# Nanobody substitutions against a Deinococcus HEAT repeat protein

Our target is a HEAT repeat domain-containing protein from Deinococcus, possibly a single domain of it: MMTAVHDLLATALSRRVASTDALGALGLLLEAARATQPAGDDGGLADLLPPELARHRLTDTERRKVIAELSRTLRRQRTLNHSLIWALNKSADPVILPVLERALKSEQQDAASEALNGLALFWPDSAAAVEHAAQSGQGDVKAQAQDLLERGRQADNK

We start from this nanobody, numbered sequentially along the chain rather than by an antibody scheme: EVQLVESGGGLVQAGESLRLSCAASGSSFYYYQMGWYRQPPGKQREGVAAIDSPGITGYAESVKGRFAISKANAKNTVYLQMNSLRPEDTAVYYCKVDYFLEEYWGQGTQVTVSS

The two are predicted to dock like this:
Amino acid sequence: MMTAVHDLLATALSRRVASTDALGALGLLLEAARATQPAGDDGGLADLLPPELARHRLTDTERRKVIAELSRTLRRQRTLNHSLIWALNKSADPVILPVLERALKSEQQDAASEALNGLALFWPDSAAAVEHAAQSGQGDVKAQAQDLLERGRQADNK
Amino acid sequence: EVQLVESGGGLVQAGESLRLSCAASGSSFYYYQMGWYRQPPGKQREGVAAIDSPGITGYAESVKGRFAISKANAKNTVYLQMNSLRPEDTAVYYCKVDYFLEEYWGQGTQVTVSS
């Protein structure tokens, strides 16, 4: 039941760099768990899944555990892992908002950028955080936030 | 609005290589997912390769080991290196970008592989 998902979590959260594929697989499982209808196209990322999980749908318990463990790990990291943030974003679960807002404040541009990608999923609830980054952010993250703010305002007007 | 311009298609012999490029307009290079799809003659469009913002990649089984996707974030450009081409790789190849609640498609580039 949970053994394969637990093993994948353990692999993804190890200190090894090769764990990026395992984080990719967890992101796919989190994304699949929220799908209510099939996407029109497949995209090709499915080859990251271990065979025993290729058609697995996370239970609510498994999903919450994955989100909780990824969030807890990210909160403890000195050097934020932007692939971990990416995997959390695939959940589209509002419970990750505090972790994304924290990551957005990071001096690491890759982590802050990925957090901003995640915050965009929660528009318009995320508008204040995006606006702050558009005004007070730095470098590429500021430019990204300005673009998202513009696009969010266009979406609101529709 | 994001506009996508594909290039690099053409006619080649089986076993040869091609490199496709897709340049995205605009200031953002932090796209949610970028990828390549293809539509073979008389068939439905299918996914070929994808790359996400942290560089996580995936491939259709039929192209794994022969094709490589990569990106240059500074240029808002995604690439598809296609090696060991086969006649069954003949298709119109499309670039796709997912960004902020929307998806964007290029107009396609023809790849024809003769035997």
């Amino acid at each position: 039941m949970m053994t394969a998902v637990h093993d994948l979590l353990a692999t993804a959260l190890s200190r090894r760099v090769a764990s990026t594929d395992a984080l990719g697989a967890l992101g796919l499982l989190l994304e699949a768990a929220r799908a209510t209808q099939p996407a029109g196209d497949d995209g090709g990322l499915a080859d990251l899944l271990p065979p025993e999980l290729a058609r697995h749908r996370l239970t609510d318990t498994e999903r919450r555990k994955v989100i909780a463990e990824l969030s807890r790990t990210l909160r403890r990291q000195r050097t934020l892992n932007h692939s971990l943030i990416w995997a959390l974003n695939k959940s589209a679960d509002p419970v990750i908002l505090p972790v994304l807002e924290r990551a957005l404040k990071s001096e690491q541009q890759d982590a802050a950028s990925e957090a901003l990608n995640g915050l965009a999923l929660f528009w318009p609830d995320s508008a204040a955080a995006v606006e702050h980054a558009a005004q007070s952010g730095q470098g590429d993250v500021k430019a990204q936030a300005q673009d998202l703010l513009e696009r969010g305002r266009q979406a609101d007007n529709k | 609005e994001v506009q996508l311009v594909e290039s690099g298609g053409g006619l080649v012999q089986a076993g040869e290589s091609l490199r496709l490029s897709c340049a995205a307009s605009g200031s953002s290079f932090y796209y949610y997912q970028m990828g390549w799809y293809r539509q073979p003659p008389g068939k439905q469009r299918e996914g070929v390769a994808a790359i996400d913002s942290p560089g996580i990649t995936g491939y259709a089984e039929s192209v794994k080991g022969r094709f490589a996707i990569s990106k240059a974030n500074a240029k808002n450009t995604v690439y598809l290196q296609m090696n060991s081409l086969r006649p069954e790789d003949t298709a119109v190849y499309y670039c796709k970008v997912d960004y902020f609640l929307e998806e964007y498609w290029g107009q396609g580039t023809q790849v024809t592989v003769s035997s």

Every structure we discuss, and every gain, loss or tie in binding, is computed rather than measured.

## Y32F + Y59S

We begin with Y32F in the binder's CDR1 and Y59S in its CDR2, and predicted affinity stays about the same. Position 32 has no consistent contact with the target, with or without its hydroxyl. Y59 only grazes the target's D47, and the smaller serine grazes its G43 instead. Neither tyrosine seems to contribute much, and we keep the starting design.

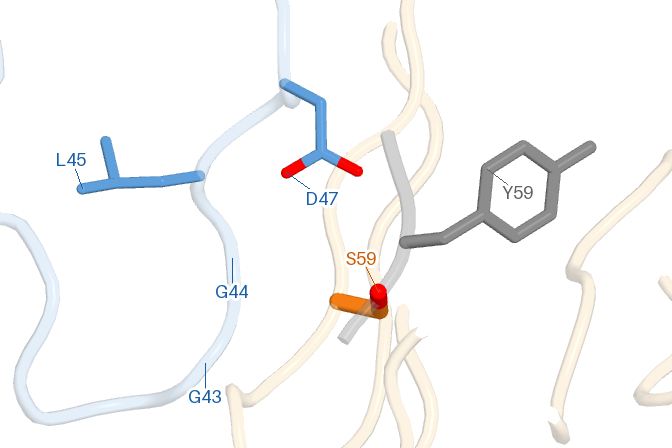
Y59S near target G43, G44, L45 and D47, with the old side chain in gray, the new one in orange and target residues in blue. Only one of the repeated predictions is pictured each time, with dashes for its possible hydrogen bonds; the text goes by what most predictions agree on, which may be fewer bonds.

## S53L

With S53L in CDR2, predicted binding is weaker. The serine hydrogen-bonds to the target's E114, whereas the leucine variant has no reliable pose. Leucine is bulkier and has no hydroxyl to offer a carboxylate, so a small polar residue probably suits this spot better. S53 stays.

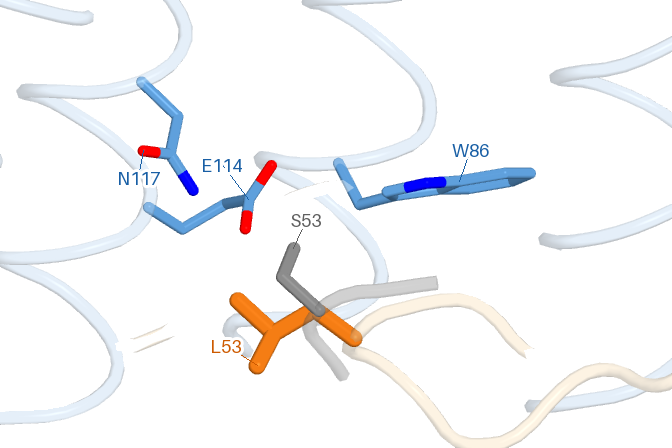
S53L with target W86, E114 and N117.

## Y32F

Y32F on its own leaves computed binding essentially unchanged. Again, neither ring at this CDR1 position keeps a steady hold on the target, so the hydroxyl appears dispensable. The starting design remains the best design so far.

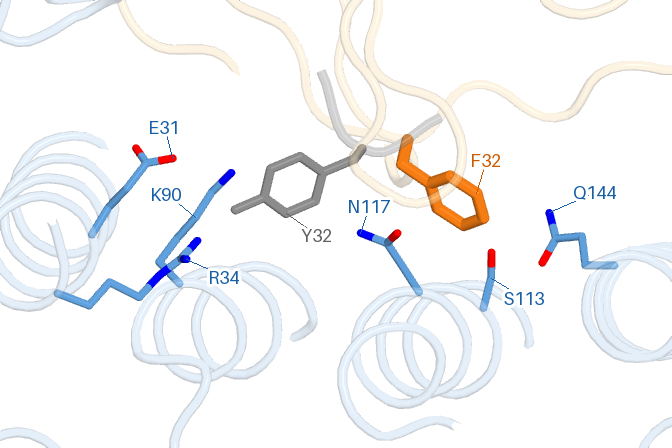
Y32F amid target residues including K90, S113, N117 and Q144.

## Y59Q

The CDR2 substitution Y59Q performs about as well as the starting design in silico. A glancing contact with target D47 gives way to a hydrogen bond with target G44, while the binder's Y30 stops packing against target D140. Notice that the new bond runs from backbone to backbone, so it does not call for glutamine in particular. We keep Y59.

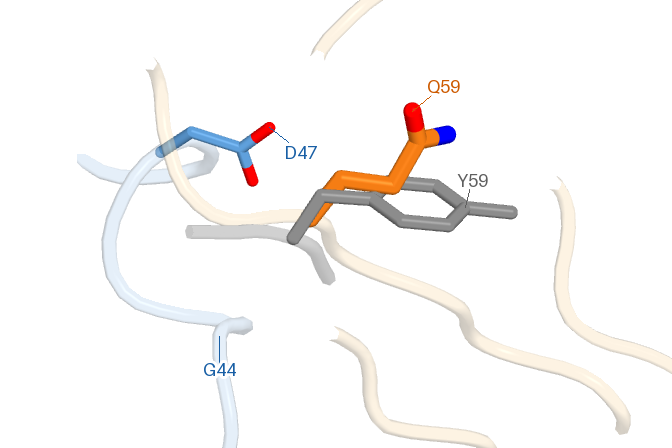
Y59Q beside target G44 and D47.

## Y99F + F100V

Now we move to CDR3, where Y99F + F100V makes predicted affinity rise. Y99 hydrogen-bonds to target D147 and packs against both D147 and R151; phenylalanine retains only the R151 contact. F100 lies against target A120, L148, R151 and G152, while the smaller valine rests on A120 and L121.

The pose shifts too. The binder's L101 and E102 now pack against target R151, and its Y30 leaves target D140. Perhaps the trimmed loop settles more comfortably on these helices, though this variant cannot tell us which substitution is responsible. The pair becomes the best design so far.

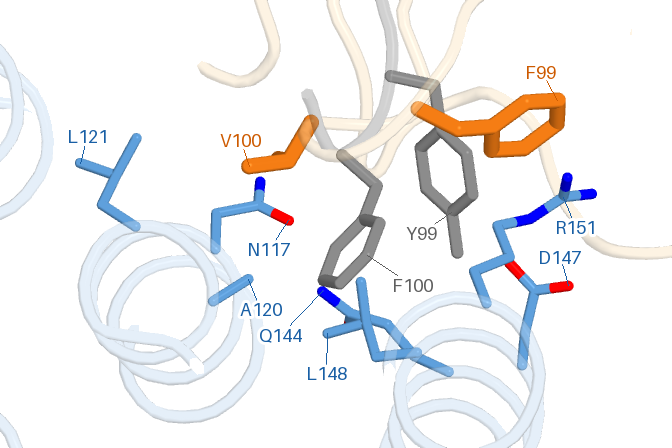
Y99F + F100V with target A120, L121, D147, L148 and R151.

## V100D

Computed binding goes down sharply with V100D. The valine sits on the target's nonpolar A120 and L121, and with aspartate there is no trustworthy pose to inspect. The likely trouble is that a carboxylate on this patch would have to shed water with little in return. We keep the valine.

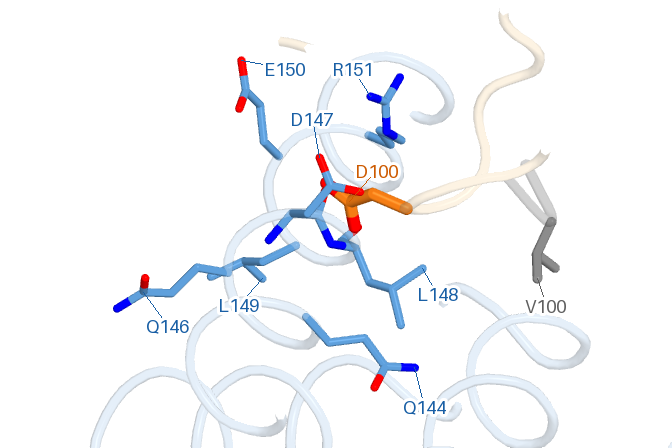
V100D, with the variant laid onto the earlier design's pose, near target Q144, D147, L148, E150 and R151.

## I56Y

Back in CDR2, I56Y outperforms the best design so far in silico. Isoleucine packs against target T20, G24 and W86. Tyrosine preserves that packing, extends it to L48, and forms hydrogen bonds with S83 and the backbone of T20 and G24. Elsewhere, the binder's Y32 gains contact with target N117, and its E102 loses packing against target R151.

This site combines nonpolar surface with polar groups, which plausibly explains why a ring tipped with a hydroxyl suits it. We carry Y56 forward.

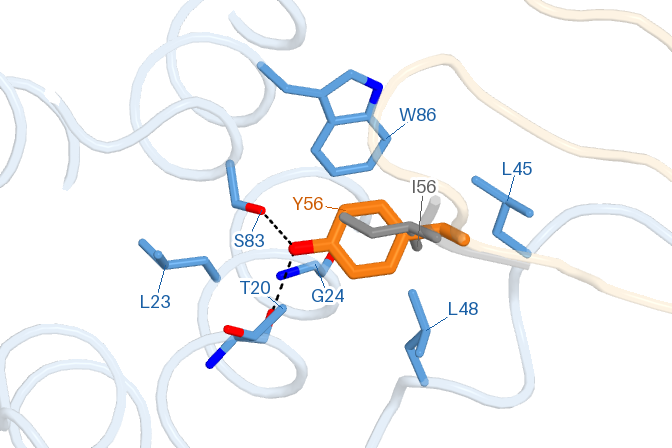
I56Y among target T20, G24, L48, S83 and W86.

## V100L

Predicted affinity falls with V100L in CDR3. Like valine, leucine touches target A120, but it exchanges L121 for L148 and R151. Meanwhile, the binder loses a hydrogen bond from Y30 to target D140 and a salt bridge from E102 to target R151. Leucine is suitably hydrophobic, so the cost may come from how its extra length disturbs other contacts in this particular design. V100 stays.

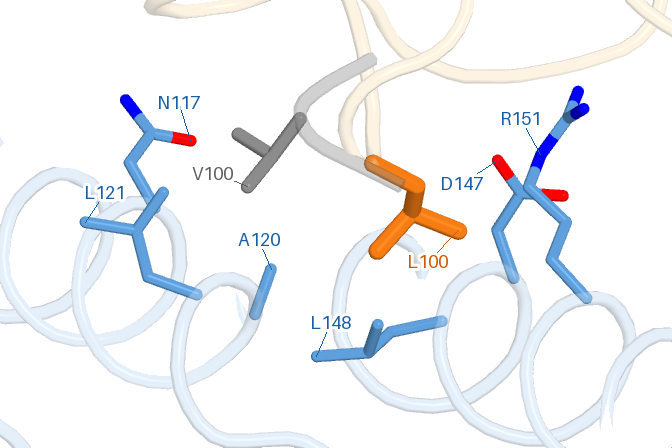
V100L with target A120, L121, L148 and R151.

## E102D

When we shorten an acidic CDR3 side chain with E102D, predicted binding is stronger. Both residues form a salt bridge with target R151. Other binder contacts actually disappear: Y31 packing on target S113, and the hydrogen bonds from Y56 to target S83 and from Y104 to target R151. Aspartate might hold the bridge with less loss of flexibility, but the contacts do not explain the gain. D102 joins the best design so far.

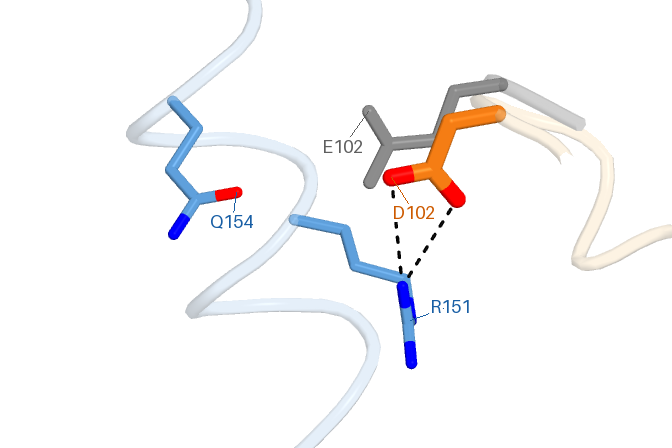
E102D beside target R151 and Q154.

## F99Y

F99Y restores the original CDR3 tyrosine, and computed binding goes down. Either ring packs against target R151, but the hydroxyl does not recover its old bond to target D147. The binder's Y56 regains its bond to target S83, while its L101 loses contact with target W123. A hydroxyl without a partner may be a liability in this pose. Here we have a direct comparison favoring phenylalanine, and we keep it.

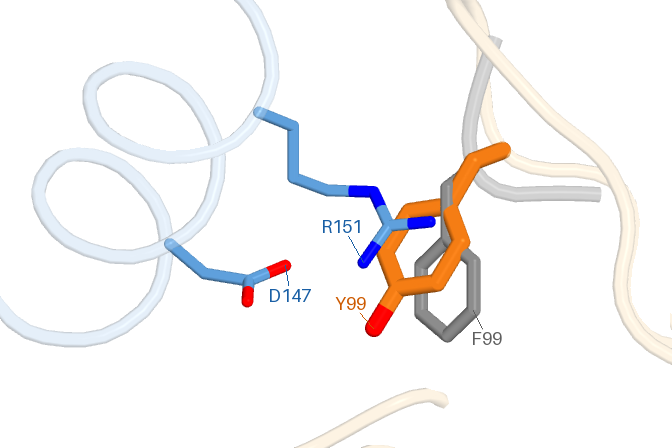
F99Y next to target D147 and R151.

## Y32N + G58F + Y59H + Y104W

Spanning all three CDRs, Y32N + G58F + Y59H + Y104W underperforms in silico. Locally, it looks attractive. Y32 only brushes the target, while N32 hydrogen-bonds to its N117. G58 skims target G44 and L45, while F58 packs against L28, L48 and W86. Position 59 trades a faint contact with target G44 for one with L48, and position 104 stays at the edge of target R151.

But the pose moves. The binder's G47, Y56 and E61 gain contacts, while hydrogen bonds vanish from S27 to target D147, Y30 to target D140, and Y56 to the target's G24 backbone. Those losses may outweigh the gains, although we cannot blame any one substitution. We keep none of them.

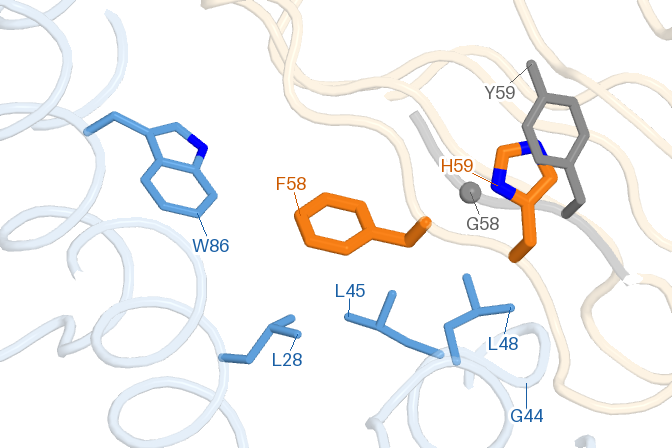
G58F and Y59H with target L28, G44, L45, L48 and W86.

## S28N

S28N in CDR1 makes little difference to predicted affinity. Serine has no stable contact, whereas asparagine hydrogen-bonds to target D140, and the binder's Y31 also comes to rest on D140. The new bond may simply replace comparable bonds to water. The best design so far is unchanged.

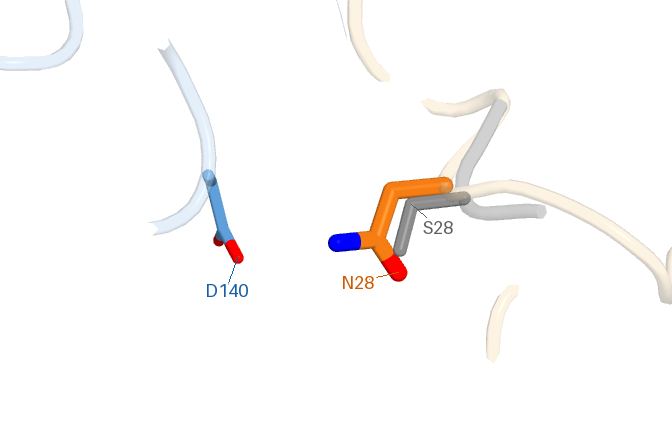
S28N near target D140.

## Y32K

Predicted binding is weaker with Y32K in CDR1. Tyrosine lightly touches target N117, Q144 and D147; lysine grazes only N117 and makes no salt bridge. Its binder neighbors lose out, with Y30 giving up its hydrogen bond to target D140 and Y31 its packing on target Q144. In this setting, the ring may help position the loop. We keep Y32.

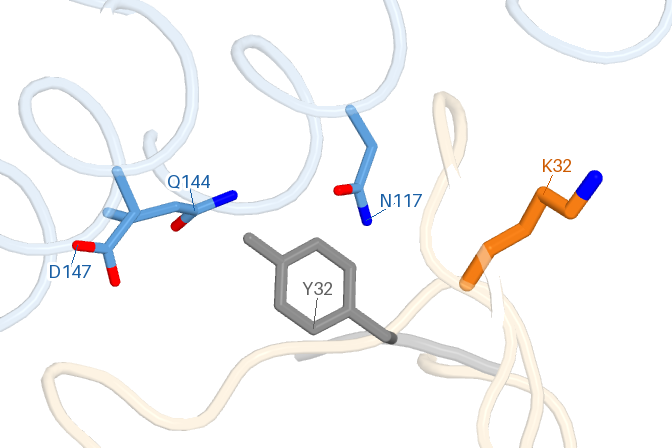
Y32K with target N117, Q144 and D147.

## S28N + Y32K + D52E + V100L

Combine S28N + Y32K + D52E + V100L, and predicted affinity rises. In CDR2, E52 preserves the aspartate's salt bridge to target K90 and its packing and hydrogen bond with W86, while the longer chain also reaches L45. In CDR3, L100 packs against target A120, D147 and L148, where valine meets A120 and L121. In CDR1, K32 turns a light touch on target N117 into packing, and position 28 still has no steady partner.

The pose shifts. The binder's Y30 now packs against target D110 and S113 and makes a backbone hydrogen bond with N117. Gone are the bonds from binder S27, Y30 and Y31 to target D147, D140 and N117, respectively.

Remember that, in silico, Y32K and V100L each underperform alone and S28N is neutral. It is tempting to credit D52E, but we never see it alone, and the new pose may change what each position prefers. We carry the whole set forward.

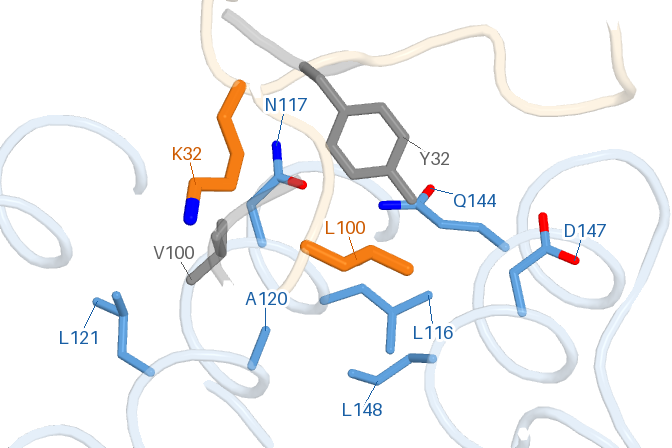
V100L and Y32K with target N117, A120, L121, D147 and L148.

## F29L + T57R

With F29L in CDR1 and T57R in CDR2, computed binding goes down steeply. F29 packs against target D140 and T57 skims target G44 and L45, but neither replacement holds a contact. The pose changes, and although the binder's L100 picks up target R151, its Y30 loses D110, S113 and N117. The CDR1 loop appears to lose its footing, and either substitution could be the cause. We keep F29 and T57.

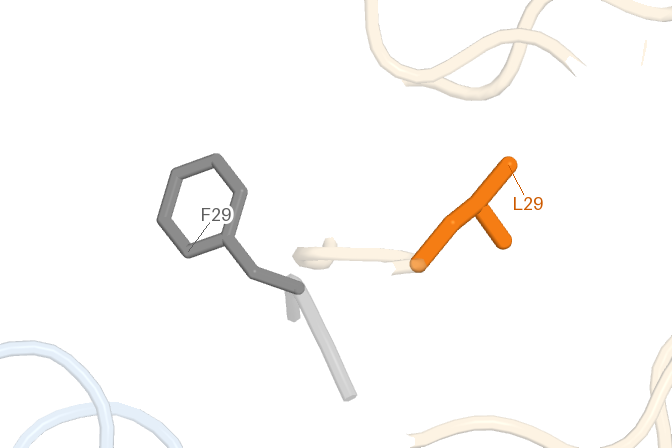
F29L, with the old binder laid onto the new pose and no target residue close enough to be drawn.

## The resulting design

The best design overall carries S28N + Y32K + D52E + I56Y + Y99F + F100L + E102D. Its predicted binding is far stronger than at the start, and its interface is modelled with confidence.

Here is its sequence: EVQLVESGGGLVQAGESLRLSCAASGSNFYYKQMGWYRQPPGKQREGVAAIESPGYTGYAESVKGRFAISKANAKNTVYLQMNSLRPEDTAVYYCKVDFLLDEYWGQGTQVTVSS

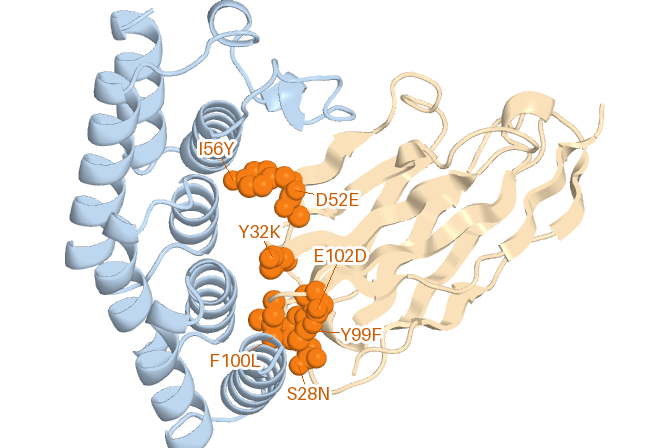
The whole final complex, with the target in pale blue, the binder in pale orange and the side chains that differ from the start as orange spheres.

## What this target wants from a binder

Around the target's W86, the predictions favor a CDR2 that mixes packing with polar contacts. We want an acid at binder position 52 for target K90, and a small hydrogen-bonding residue at 53 for target E114. The binder's P54 lies against target H82, S83 and W86, while tyrosine at 56 both packs and bonds near target T20 and G24. Position 59 meets the target's G43 and G44 through its backbone, and its side chain seems to matter little.

In CDR3, the predictions favor phenylalanine at 99, which ends up against target Q144 and D147, nonpolar residues at 100 and 101 for target A120 and L148, and aspartate at 102 for target R151. In CDR1, they favor retaining the aromatic F29 and Y30, against target D140 and the D110-to-N117 stretch, respectively.

They argue against aspartate at binder position 100, leucine at 53, and the pair F29L + T57R. Lysine at 32 and leucine at 100 are favored only as part of a combination, so judge them in the context of the whole pose. And an added hydrogen bond, as we see at positions 28 and 59, is no guarantee of stronger predicted binding.